The site on the bacterial peptidoglycan transglycosylase RlpA posed an awkward chemical problem. It consisted mostly of loops rich in arginine and lysine, whose flexible side chains combine a greasy stem with a charged tip that is costly to pull out of water.

Target: MVAAGGTAAIAKTEKGRASWYAMTSRTASGERANPNAMTAAHRRLKFGTRVKVTNKRNGRSVVVCINDRGPFVRGRIIDVTRAAAKELGFIRAGSVMVDVDVVGRETDGCA

Starting antibody Fv: VH: QITLKESGPTLVKPTQTLTLTCTFSGFPLDDGLLDVSWIRQPPGKALEWLASIDALDAKDYNPSLKSRLTVTKDTSKNQVVLTMTNMDPVDTATYYCARVDGIIIDYWGQGTLVTVSS VL: DIQMTQSPSSLSTSVGDRVTITCRASQDIHDFLAWYQQKPGKAPKLLIYDATKLQSGVASRFSGSGSGTDFTFTISSLQPEDVATYFCQQSFTTHYTFGQGTKLEIK

All structures and binding effects here came from a prediction model's assessment of the interface, not from experiments. H: and L: mark the binder's heavy and light chains, numbered sequentially, and target residues have no prefix. Each variant was compared with its parent, the best design at that point.

## Variant 1: L:D31L/L:Y49F

L:D31 in CDR-L1 formed a salt bridge with R43, while framework residue L:Y49 had no stable contact. The variant ranked lower. Neither new residue engaged the target, and L:K53 now lay near the like-charged R43. Losing the compensating acid was a plausible cause, though the replacements were not separated.

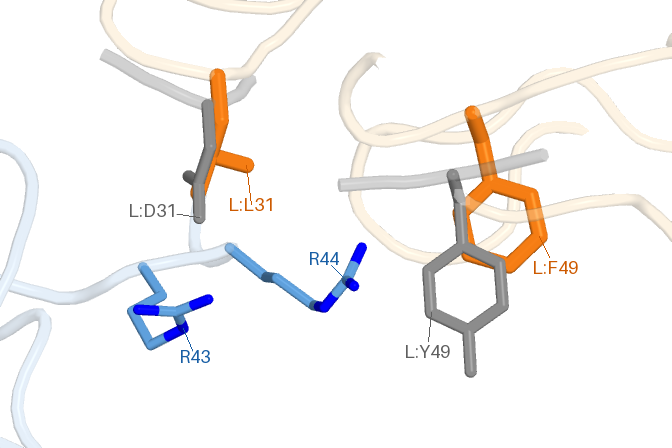
L:D31L/L:Y49F near R43 and R44, with old side chains gray, new ones orange and target residues blue. Only one of the repeated predictions is pictured each time, with dashes for its possible hydrogen bonds; only those that persist from model to model count as bonds in the text.

## Variant 2: H:I103T/L:T94W

H:I103 in CDR-H3 lay against R44, their backbones hydrogen-bonded, and L:T94 in CDR-L3 grazed F47 and R105. Predicted binding was essentially unchanged, so the parent stayed. Threonine also hydrogen-bonded to R44, and tryptophan leaned on K46 and F47, but the added contact brought no net benefit.

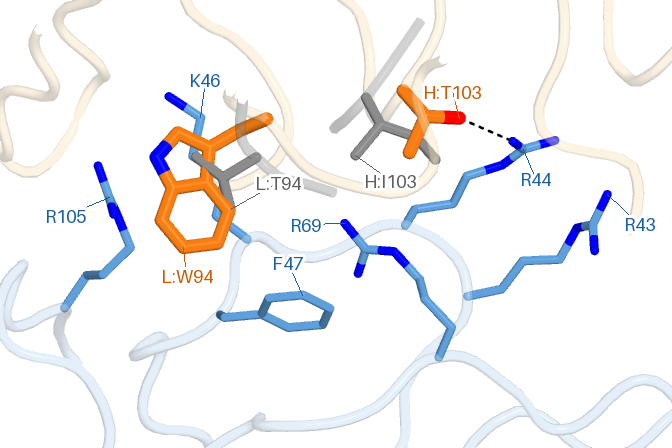
H:I103T/L:T94W near R44, K46 and F47.

## Variant 3: L:F32Y/L:T93G

L:F32 in CDR-L1 nestled against R43, R69 and F72, while L:T93 in CDR-L3 skimmed A28 and F47. This pair ranked higher and became the parent. Tyrosine kept the ring's contacts and added a hydrogen bond to the R43 backbone. That bond probably helped, although the glycine, still marginal to the interface, may have contributed.

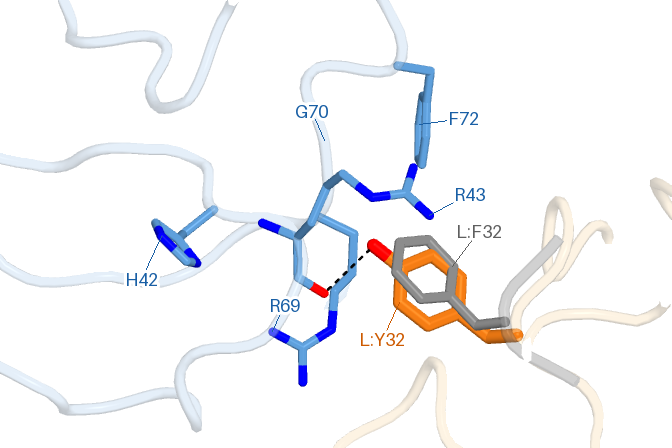
L:F32Y among R43, R69 and F72.

## Variant 4: H:S52Y/H:K59S

In CDR-H2, H:S52 and H:K59 made only glancing contact with K46 and T107, respectively. The variant ranked far lower, and the model could not place the antibody reliably. Tyrosine may have been too bulky beside K46, but there were no trustworthy contacts to show it.

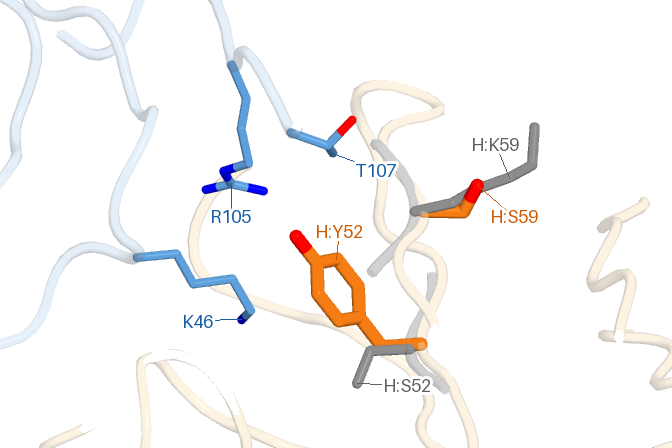
H:S52Y/H:K59S with K46, R105 and T107.

## Variant 5: H:D60Q

H:D60 in CDR-H2 was salt-bridged to R105. Its replacement was predicted to impair binding. Glutamine merely brushed K46, F47 and T107, suggesting that a neutral polar group could not stand in for the charge.

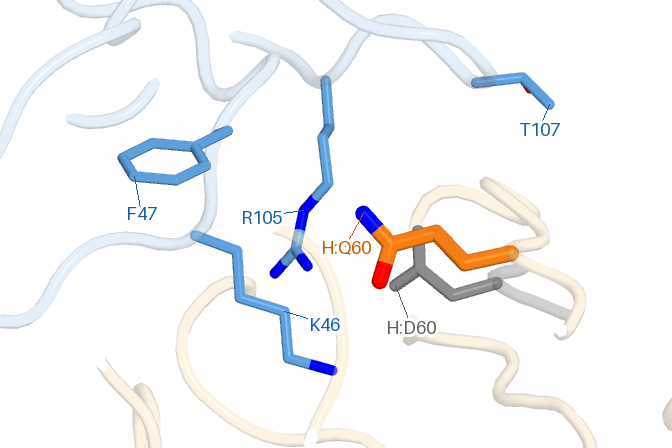
H:D60Q near K46, F47, R105 and T107.

## Variant 6: H:A58N

H:A58, also in CDR-H2, rested on R105. Asparagine ranked lower. It reached both R105 and T107, but packing was lost between H:D35 and K46 and between H:L56 and G104. The larger side chain may have nudged its neighbors out of place.

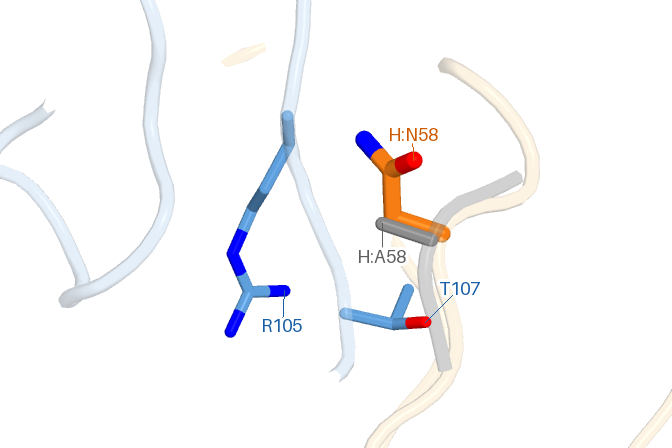
H:A58N beside R105 and T107.

## Variant 7: H:G32P/L:F92Y

H:G32 in CDR-H1 hardly reached A9, I10 and A11. L:F92 in CDR-L3 lay against A28 and R69, with a backbone hydrogen bond to the latter. Together the replacements were predicted to improve binding, and both were kept.

Proline settled on V102, tyrosine preserved the phenylalanine's contacts, and the H:G102 backbone gained a hydrogen bond to K46. Proline may have stiffened the loop while adding nonpolar contact, but neither replacement was tested alone.

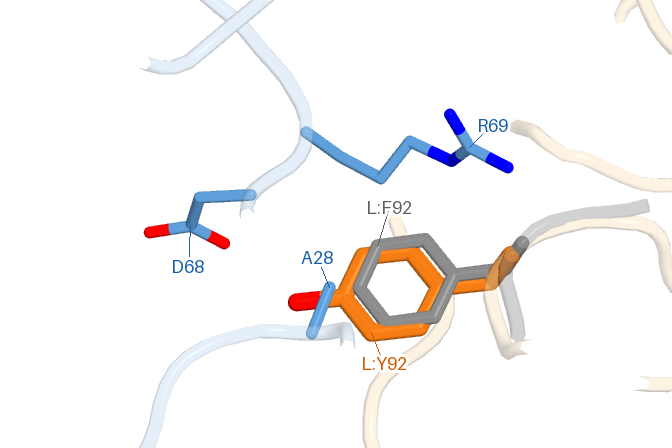
L:F92Y near A28, D68 and R69.

## Variant 8: H:A58N

In the new parent, H:A58 still sat against R105. Asparagine again ranked lower. It retained that contact, but the bond from H:G102 to K46 and the packing of L:T94 against S29 disappeared, again suggesting that extra bulk here disturbed the wider fit.

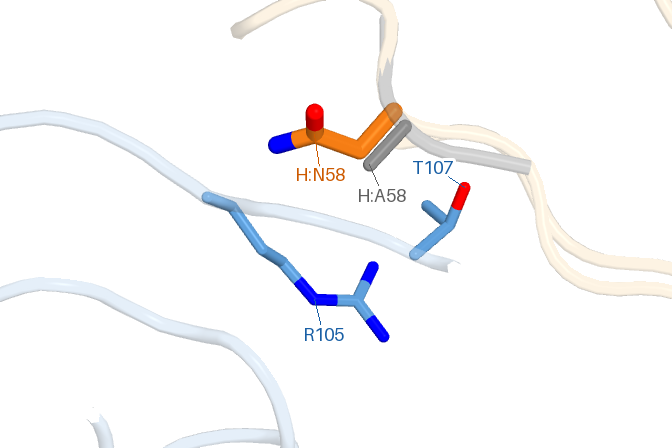
H:A58N with R105 and T107.

## Variant 9: H:L56I/H:D60R

In CDR-H2, H:L56 covered G104 and H:D60 paired with R105. The combination was predicted to impair binding. Isoleucine touched G104 and R105, while arginine lay against K46 and the salt bridge was gone. Charge reversal was the likelier culprit, given variant 5.

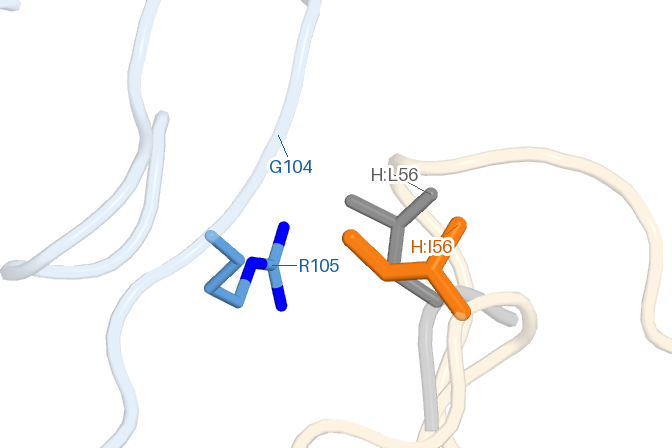
H:L56I near G104 and R105, with the old binder overlaid on the new pose.

## Variant 10: H:L33Q/H:I104Y

H:L33 in CDR-H1 pressed against R44 and L45, whereas H:I104 in CDR-H3 only grazed R44. This variant ranked lower. Glutamine largely lost the leucine's packing, and tyrosine remained peripheral. Giving up a nonpolar contact may have outweighed the new contacts between H:D30 and I10.

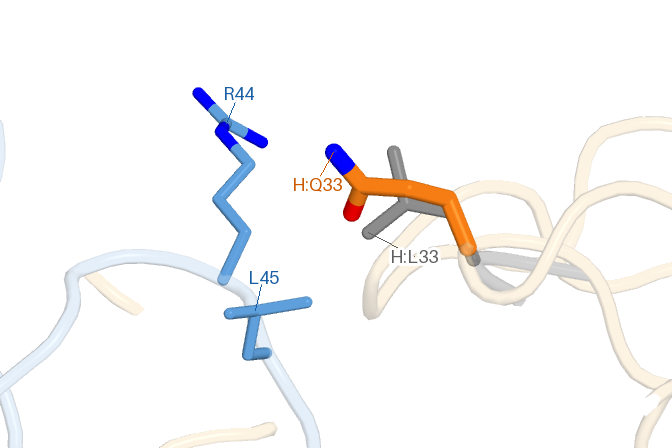
H:L33Q beside R44 and L45.

## Variant 11: H:D31E

H:D31 in CDR-H1 formed a salt bridge with K12 in this parent. The longer acid ranked about level and was not kept. It lost the bridge and only brushed I10, so that ion pair probably contributed little.

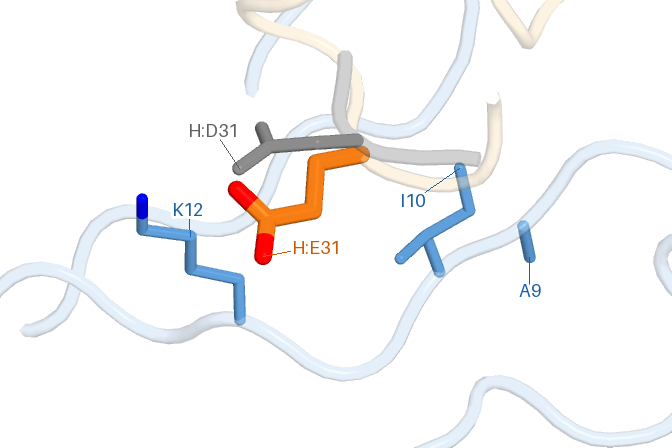
H:D31E near A9, I10 and K12.

## Variant 12: H:I103T

H:I103, which lay against R44, was now replaced on its own. The variant ranked higher and became the parent. Threonine kept the packing and added a hydrogen bond to R44, while L:T94 gained one to the S29 backbone. A branched side chain with a hydroxyl plausibly suited arginine's mixed character.

In variant 2, the tryptophan may have masked this benefit, or there was less to gain because isoleucine already hydrogen-bonded through its backbone.

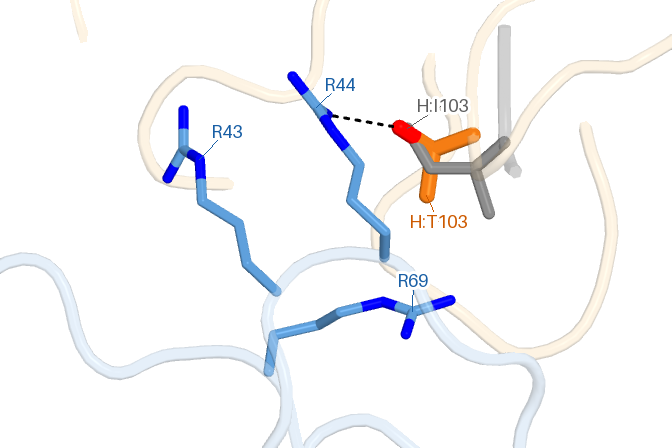
H:I103T near R43, R44 and R69.

## Variant 13: H:L56R

H:L56 rested on G104 in a target strand. Arginine was predicted to impair binding. It made only loose contact with A9 and V102 through G104, and a long cation was probably a poor match for this largely nonpolar patch.

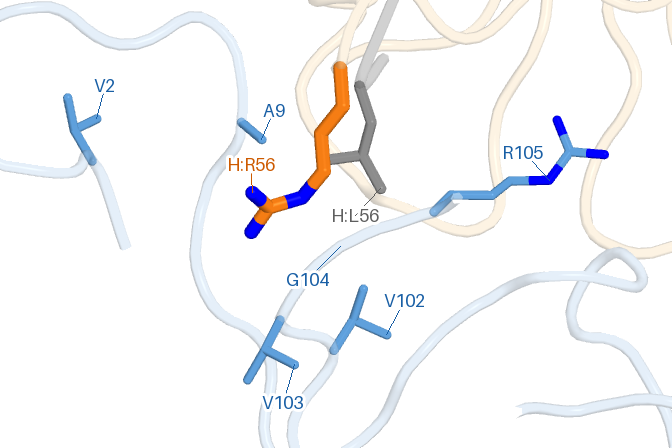
H:L56R near A9, V102, V103 and G104.

## Variant 14: L:Y32Q/L:S91I

L:Y32 contacted R43, R69 and F72 and bonded to the R43 backbone, while L:S91 in CDR-L3 scarcely met R69. The pair ranked lower. Glutamine retained F72 and hydrogen-bonded to R44, but lost R43 and R69, and H:T103 lost its own bond to R44. With isoleucine still peripheral, the missing ring was the likelier cause.

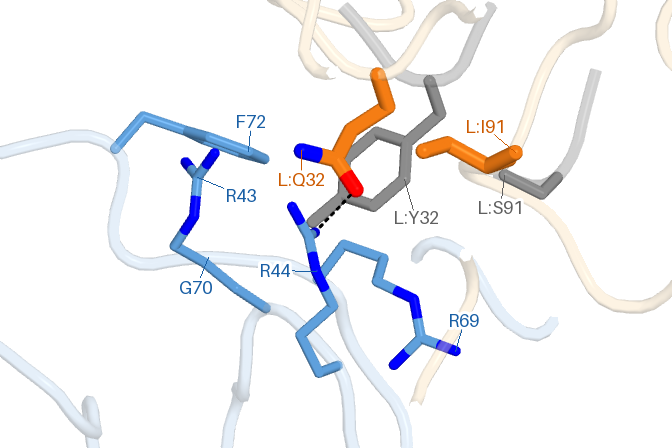
L:Y32Q/L:S91I among R43, R44, R69 and F72.

## Variant 15: H:D31E/H:A58D

H:D31 by now only skimmed I10, and H:A58 still lay on R105. The variant ranked far lower. Yet H:D58 formed salt bridges with K46 and R105, and H:D54 and H:D60 also bridged to K46, while H:E31 just grazed K12.

As in variant 6, H:D35 and H:L56 lost their packing. Since H:D31E had been neutral in an earlier parent, suspicion fell on H:A58D, perhaps through crowding or the cost of burying clustered acids.

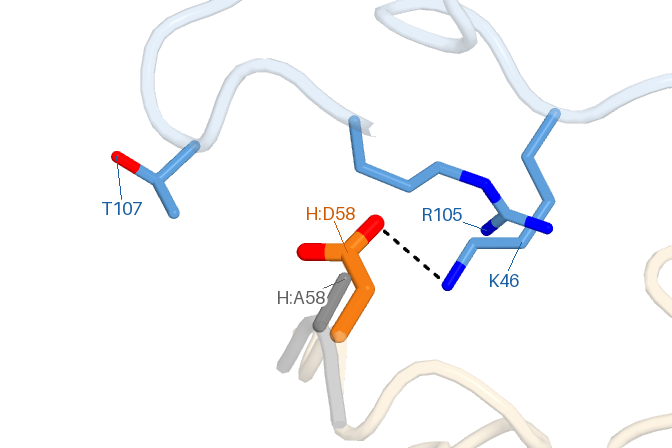
H:A58D near K46, R105 and T107.

## The resulting design

Variant 12 was the best overall, carrying H:G32P/H:I103T/L:F32Y/L:F92Y/L:T93G. It ranked far higher than the start, with a confidently predicted interface.

Final sequence: VH: QITLKESGPTLVKPTQTLTLTCTFSGFPLDDPLLDVSWIRQPPGKALEWLASIDALDAKDYNPSLKSRLTVTKDTSKNQVVLTMTNMDPVDTATYYCARVDGTIIDYWGQGTLVTVSS VL: DIQMTQSPSSLSTSVGDRVTITCRASQDIHDYLAWYQQKPGKAPKLLIYDATKLQSGVASRFSGSGSGTDFTFTISSLQPEDVATYFCQQSYGTHYTFGQGTKLEIK

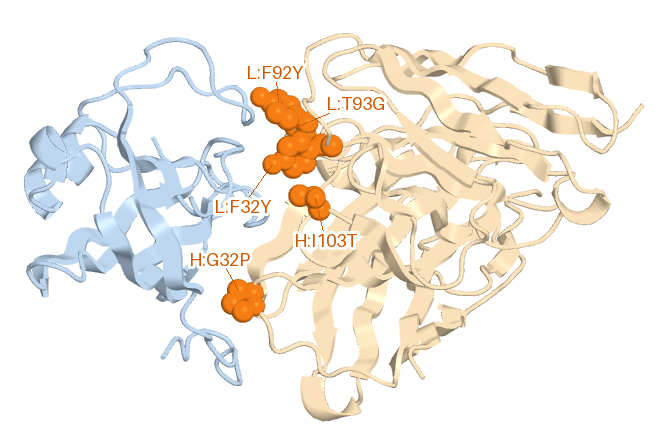
The final complex, with the target pale blue, the binder pale orange and changed side chains as orange spheres.

The predictions favored well-placed acids facing the basic site: L:D31 and L:D50 at R43 and R44, H:D35 at K46, and H:D54 and H:D60 at R105. Of these, only H:D60 was tested alone. They also favored side chains that both packed and hydrogen-bonded, namely threonine at H:103 and, on evidence from paired replacements, tyrosine at L:32. An aromatic at L:92, proline at H:32 and leucines at H:33 and H:56 supplied further packing, while H:58 did best as a small alanine.

The predictions argued against removing the acid at H:60, putting polar or charged residues in place of those leucines, and enlarging H:58 or possibly H:52. Extra salt bridges did not rescue a variant that had lost existing packing.